Target, a STAS domain-containing protein from an unclassified Micromonospora: MEERSDRIDVQVSVGDQAVQVRVAGEVDIATVAVFRSALWSAPARPVVQLELSGLRLLSAAGVRALLAAHLRVRGRGGELVVVDPTPVVARVLRATGLHRVMPILEPARVVEAARRAAPADLAVPVRRPPAAPGDLVLAA

Starting antibody Fv: VH: EVQLVESGGGLVKPGGSLKLSCAASGFTFGESTMSWVRQSPEKRLEWVATINDQKKLYYYPDSVKGRFTISRDNAKNTLYLQMSSLRSDDTAIYYCTRFDKEEEVEHYWGQGTILTVSS VL: DIVVTQSPKFMSTSAGDRVSITCKARQDGGDNLNWYQQKPGQSPKLLIYRADKRHTGVPDRFTGSGSGTDFTLTISSVQSEDVADYFCQQLDPYVFTFGAGTKLELK

Here is the predicted structure of the unmutated complex.
Amino acid sequence: MEERSDRIDVQVSVGDQAVQVRVAGEVDIATVAVFRSALWSAPARPVVQLELSGLRLLSAAGVRALLAAHLRVRGRGGELVVVDPTPVVARVLRATGLHRVMPILEPARVVEAARRAAPADLAVPVRRPPAAPGDLVLAA
Amino acid sequence: EVQLVESGGGLVKPGGSLKLSCAASGFTFGESTMSWVRQSPEKRLEWVATINDQKKLYYYPDSVKGRFTISRDNAKNTLYLQMSSLRSDDTAIYYCTRFDKEEEVEHYWGQGTILTVSS
Amino acid sequence: DIVVTQSPKFMSTSAGDRVSITCKARQDGGDNLNWYQQKPGQSPKLLIYRADKRHTGVPDRFTGSGSGTDFTLTISSVQSEDVADYFCQQLDPYVFTFGAGTKLELK
Repeated sequence: MEERSDRIDVQVSVGDQAVQVRVAGEVDIATVAVFRSALWSAPARPVVQLELSGLRLLSAAGVRALLAAHLRVRGRGGELVVVDPTPVVARVLRATGLHRVMPILEPARVVEAARRAAPADLAVPVRRPPAAPGDLVLAA
Repeated sequence: EVQLVESGGGLVKPGGSLKLSCAASGFTFGESTMSWVRQSPEKRLEWVATINDQKKLYYYPDSVKGRFTISRDNAKNTLYLQMSSLRSDDTAIYYCTRFDKEEEVEHYWGQGTILTVSS
Repeated sequence: DIVVTQSPKFMSTSAGDRVSITCKARQDGGDNLNWYQQKPGQSPKLLIYRADKRHTGVPDRFTGSGSGTDFTLTISSVQSEDVADYFCQQLDPYVFTFGAGTKLELK
């Protein structure tokens, strides 16, 4: 029965300076393909806002997809920011070190981050290594 | 033969609500990404919403964010657009479109249904 | 929103003439630009996809070219049945931006 694996919804809202990817439900091995598709298909913008207030679960597969999305967004000259994660997801982001790799912001701070990321000098891709890869975040 | 037939357009006052439908046939609806595109009286085309085959991915421009909801009933082969907080600049012909996965383009368009928003 | 600038807005030409319509995208999307034809009272119909590929049944006189940000639709010998509005569309999978359109008429 695949009922629980279908419990993800992603809404992508497209503006001139930012794209918001709002994820509700659960990201686990059965749903991560949808999560990854949304992040991969989001159009290039200076800011990608990943809104996680409706996300109840982020598994190891989800963490890997999020890191890959961060690298892709940076490679395209943008910045991925995480907005309003639930307490459970926030703990996962902290335990995996992703909070040191990408901003985790309140909704008011997302507007300020979008304004900061717009300058042309931020359009040049700069590779950054991911946070501590030896901590394969969920295998520990 | 692919057919997309829109319905539900009409005259609505500003601030009102309306739900559009699109009946689909001639293809496997449940495997298709579907969209709505509108055309203003000035003939400008604007993408309005996209929903994937599994009802898990939803795409909107900021201009309709929070006011429009795309949905689908795969058992009835029907696409919907629920519109609320309507404004005069939402006046348009609304087209149901199907993404052609092999050509990677919106290849199939319905004939449209007309929404007029005026006092 | 990302703007695609289409020109000219209006073109009056003679049958048999060669005409060109251009689209300039603000953002490089590779070859993800399509061309549509819309005749009065009809919905848009696909002519060209992925910059230069003719859709099935489209006459050879329609040619698409360009990449990145600059794209052109050329009609090598305009026929009376080509009187229509023409639109370009930049596709960024599931998200679309359309040009403002070009109205083609015969003299």

Antibody residues carry the prefix VH or VL and are numbered sequentially along each chain; residues without a prefix belong to the target. Every statement about binding rests on a computed assessment of a predicted structure, not on measurement.

The site centers on an exposed target strand. VH K56, VH Y58, VH Y60 and VH D62, in CDR-H2 and the adjoining framework, pair with V10, V12 and V14 through backbone hydrogen bonds. Between this strand and a neighboring helix, VH L57 rests against V10, V34 and A38, while VH Y59 covers V12 and hydrogen-bonds to S41. In CDR-L3, VL D92 touches P43, and VL V95 touches V14 and P43. Each candidate is built from and compared with the parent, the best design so far.

After VH Y58→F + VH Y59→N, the predicted affinity for the target is much lower. Phenylalanine removes only a hydroxyl from a strand-pairing residue, whereas asparagine removes the ring that covers V12 and shortens the reach toward S41. The second change looks more disruptive, but the candidate has no reliable docked model in which to check this.

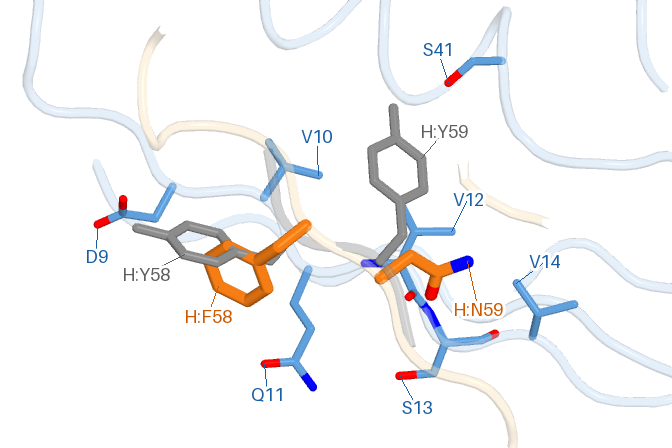
VH Y58→F + VH Y59→N is overlaid on the parent's pose near V10, V12 and S41, with old side chains in gray, new ones in orange and target residues in blue. Only one of the repeated predictions is pictured each time, with dashes for its possible hydrogen bonds; a bond that most other predictions lack is treated as absent in the text.

With VH K56→L + VH L57→Y + VH Y58→H + VL Y94→P, predicted binding weakens sharply. In the parent, VH K56 lies along D6, I8 and V34, and VL Y94 grazes S41. Tyrosine may be too bulky for the space VH L57 fills, and proline may reshape CDR-L3. The complex is too uncertain to single out a cause.

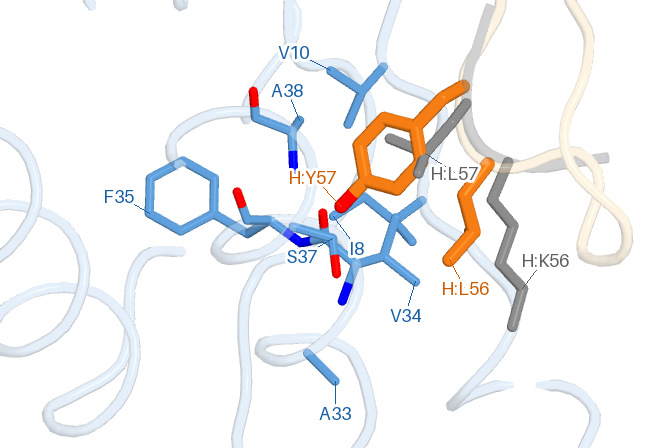
VH L57→Y + VH K56→L is superimposed on the parent's pose beside I8, V10, V34 and A38.

After VH K55→L + VH Y58→L, the antibody is predicted to hold the target far more loosely than the parent does. VH L58 keeps the backbone bonds to V10 and V12, and VH L55 meets S37 where the lysine only brushed D9. The antibody shifts, however: VL Y94 gains contact with S41, but VH K56 loses its backbone bond to V10, VH L57 leaves V34, and VL Q27 releases A44. The shortened strand pairing plausibly outweighs the new packing.

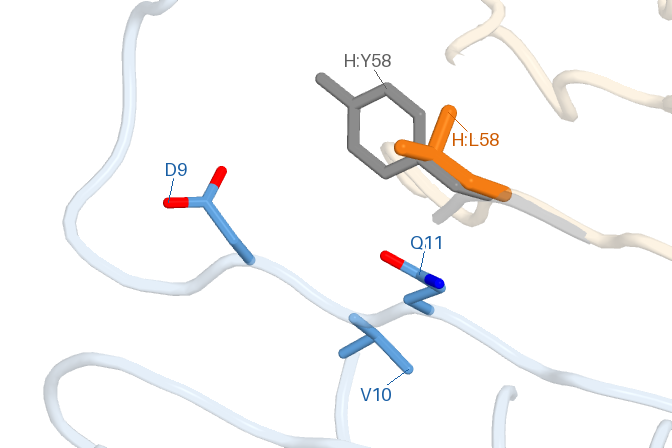
VH Y58→L is shown beside D9, V10 and Q11.

Following VH L57→T + VH Y59→W + VL D92→P + VL P93→H, modelled binding is greatly reduced. Threonine offers less nonpolar surface to V10, V34 and A38, and tryptophan enlarges the ring over V12. The VL mutations alter the loop beside P43 and S41. Any of these could contribute, and no dependable placement emerges.

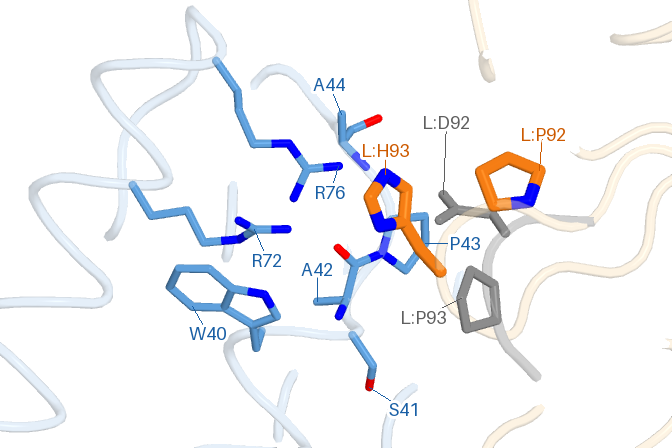
VL P93→H + VL D92→P is overlaid on the parent's pose near S41, P43 and A44.

After VH L57→I + VH Y58→L, the computed affinity is much lower. Isoleucine stays hydrophobic opposite V10, V34 and A38, while leucine replaces an aromatic residue in the paired strand. The new contacts cannot be assigned with confidence. Both candidates carrying VH L58 fare badly, which suggests that leucine suits this position poorly.

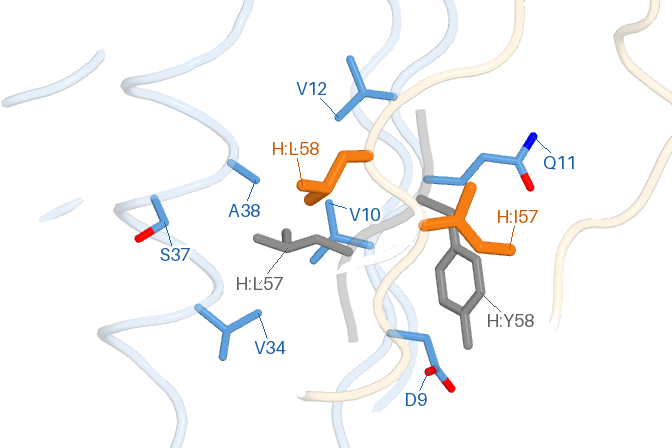
VH Y58→L + VH L57→I is placed on the parent's pose beside V10, V12, V34 and A38.

With VH K56→W + VH Y59→L + VL D92→W + VL V95→I, binding is expected to weaken severely. Bulky indoles replace the flexible lysine near acidic D6 and the small aspartate on P43, and the ring over V12 is lost. Crowding is a possible explanation, although the model settles on no trustworthy arrangement. The starting design remains the parent.

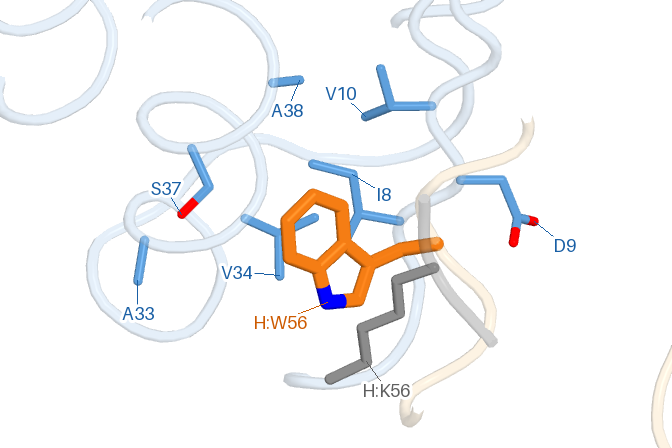
VH K56→W is superimposed on the parent's pose near I8, V10 and V34.

After VH L57→I + VH Y58→T, the antibody is predicted to hold the target more tightly than the parent does. VH I57 retains V10, V34 and A38 and adds S37. VH T58 keeps the strand pairing and adds a side-chain hydrogen bond to the V10 backbone. As the antibody shifts, VL Y94 settles against S41, while VL Q27 releases A44 and VL V95 leaves V14.

This candidate differs from VH L57→I + VH Y58→L at one position, so threonine is clearly preferred to leucine there. Its hydroxyl and its β-branched shape, which favors strands, are likely reasons. Both mutations are carried forward in the new parent.

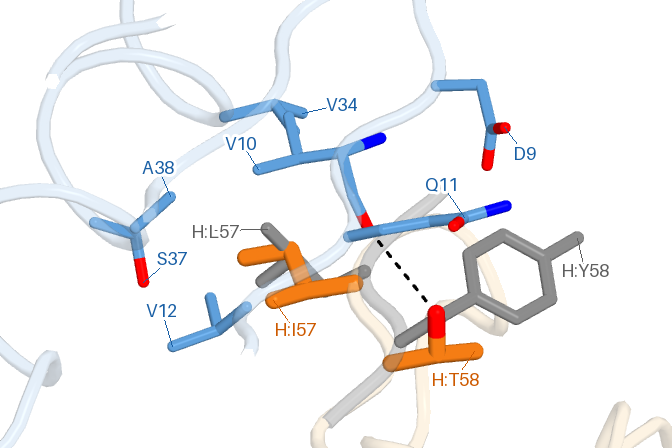
VH L57→I + VH Y58→T is shown with V10, V12, V34, S37 and A38.

Following VH I57→P + VH T58→H + VL D92→E + VL Y94→R, predicted binding is strongly reduced. Proline restricts the backbone between two strand-pairing residues, histidine removes the hydroxyl that bonds to V10, and arginine replaces the ring on S41. Distortion of the strand is a reasonable inference, but there is no reliable complex to confirm it.

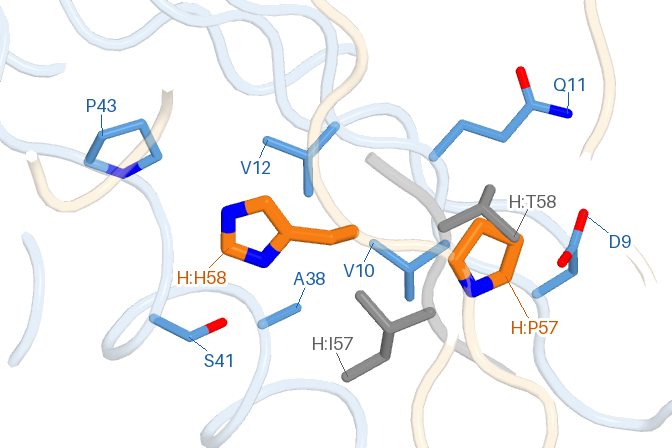
VH T58→H + VH I57→P is overlaid on the parent's pose beside V10, V12 and A38.

After VH G30→S + VL D92→E + VL P93→G + VL V95→A, the predicted affinity is about the same. The longer VL E92 keeps P43 and forms a salt bridge with R45. In a shifted pose, VL A95 touches V14 where the valine touched P43. VL G93 only skims the target, and VH S30 makes no lasting contact. The salt bridge brings no net gain in this combination, and the parent is kept.

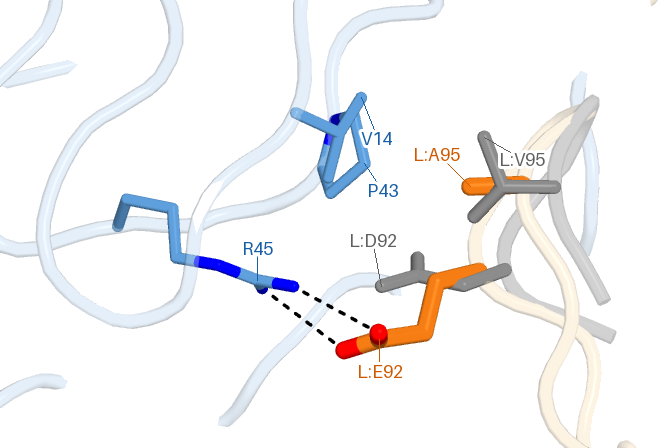
VL D92→E + VL V95→A is shown near V14, P43 and R45, with the parent overlaid on the candidate's pose.

With VH T58→S + VH Y59→I + VL D92→S + VL Y94→G, modelled binding weakens greatly. Both tyrosines that meet S41 are removed, together with the threonine methyl group and the acidic side chain on P43. The loss of so much packing surface may explain the result, though the docking is too uncertain to tell.

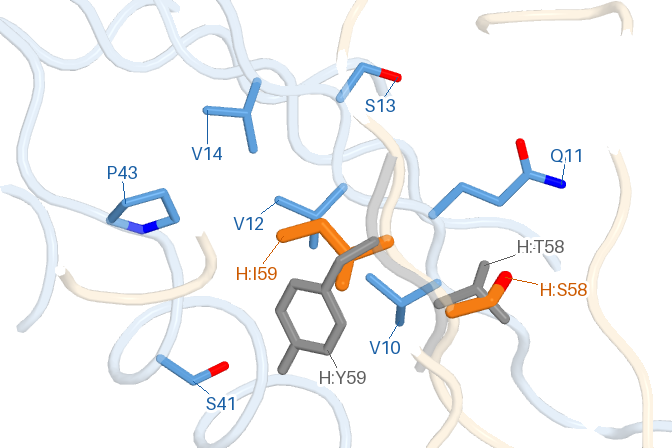
VH Y59→I + VH T58→S is placed on the parent's pose near V10, V12 and S41.

After VH Y59→S + VL P93→L, the antibody is expected to hold the target much more loosely than the parent does. VH S59 still touches V12 but has no hydrogen bond to S41. VL L93 now lies against S41 and VL Y94 bonds to S37, yet VH I57 loses V10 and VL D92 loses P43. Serine probably leaves the space between strand and helix underfilled.

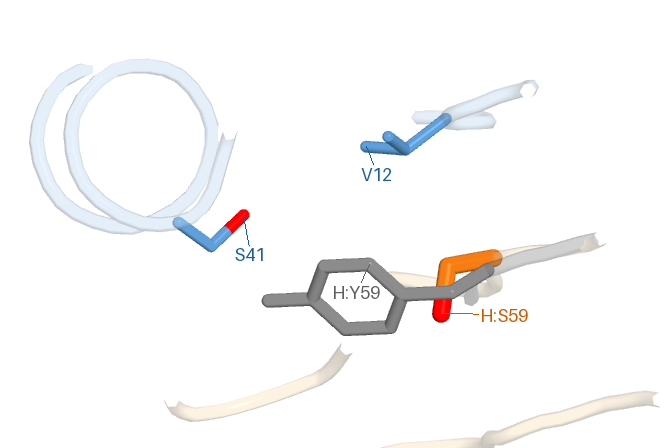
VH Y59→S is shown with V12 and S41.

Following VH Y59→F + VL P93→V, computed binding is essentially unaltered. VH F59 gives up the hydrogen bond but rests against both V12 and S41. VL V93 also meets S41, VL V95 regains V14, and VL D1 loses its packing against D16. The ring at VH 59 thus appears to matter more than its hydroxyl, although the new valine may compensate. Neither mutation is retained.

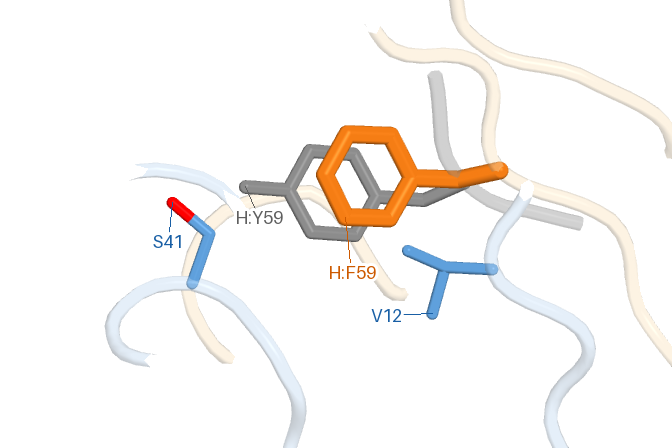
VH Y59→F is shown with V12 and S41.

After VH T58→S + VL D92→G, the predicted affinity is lower. VH S58 preserves the strand pairing, but its hydroxyl bonds to R4 instead of the V10 backbone. VL G92 has no side chain to lay against P43, and VH K65 loses its hydrogen bond to Q20. Both mutations remove surface and add flexibility, so either could be responsible.

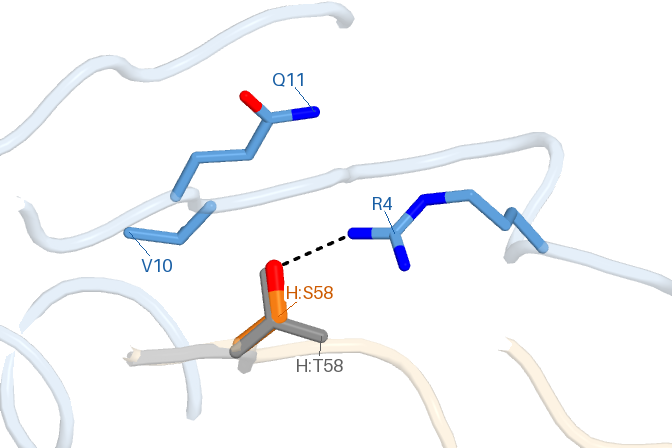
VH T58→S is shown beside R4, V10 and Q11.

With VH K55→G + VL G30→D + VL D92→E + VL V95→A, predicted binding improves. VL E92 again keeps P43 and pairs with R45, VL A95 trades P43 for V14, and VL R26 gains a salt bridge with D16. VH G55 only brushes D9, and VL D30 has no stable target contact. The same two CDR-L3 mutations gave no net gain with other partners, so the accompanying changes appear to matter, perhaps through loop shape. All four mutations are carried forward.

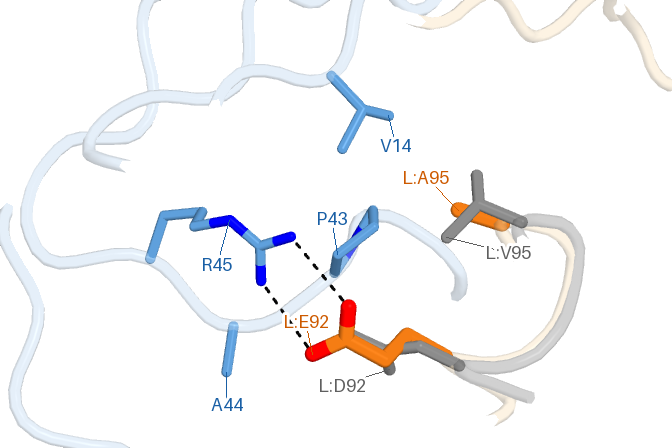
VL D92→E + VL V95→A is shown with V14, P43, A44 and R45.

The best design overall, predicted to bind better than the start, is: VH: EVQLVESGGGLVKPGGSLKLSCAASGFTFGESTMSWVRQSPEKRLEWVATINDQGKITYYPDSVKGRFTISRDNAKNTLYLQMSSLRSDDTAIYYCTRFDKEEEVEHYWGQGTILTVSS VL: DIVVTQSPKFMSTSAGDRVSITCKARQDGDDNLNWYQQKPGQSPKLLIYRADKRHTGVPDRFTGSGSGTDFTLTISSVQSEDVADYFCQQLEPYAFTFGAGTKLELK

It carries VH K55→G + VH L57→I + VH Y58→T + VL G30→D + VL D92→E + VL V95→A. Its confidently modelled interface preserves the backbone pairing, although the side-chain hydrogen bond from VH T58 to V10 is no longer evident.

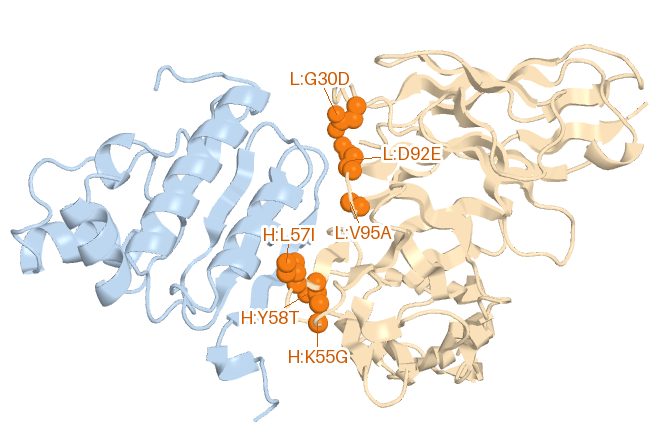
The whole final complex is shown with the target in pale blue, the antibody in pale orange and the side chains that differ from the start as orange spheres.

The predictions favor a binder that pairs with the V10–V14 strand through the backbone of VH 56, VH 58, VH 60 and VH 62. Along this segment they favor a branched aliphatic side chain at VH 57 against V10, V34 and A38, threonine at VH 58, and tyrosine or phenylalanine at VH 59 over V12 and S41. At the edge of the site, the preferred combination places VL Y94 on S41, a small VL A95 on V14, and complementary charges from VL E92 and VL R26 on R45 and D16, respectively.

The predictions disfavor leucine or histidine at VH 58, a non-aromatic residue or tryptophan at VH 59, new prolines in the contact loops, and replacement of VH K56 or VL Y94. These changes all occur alongside other mutations, so the firmest single-position preference is for threonine over leucine at VH 58.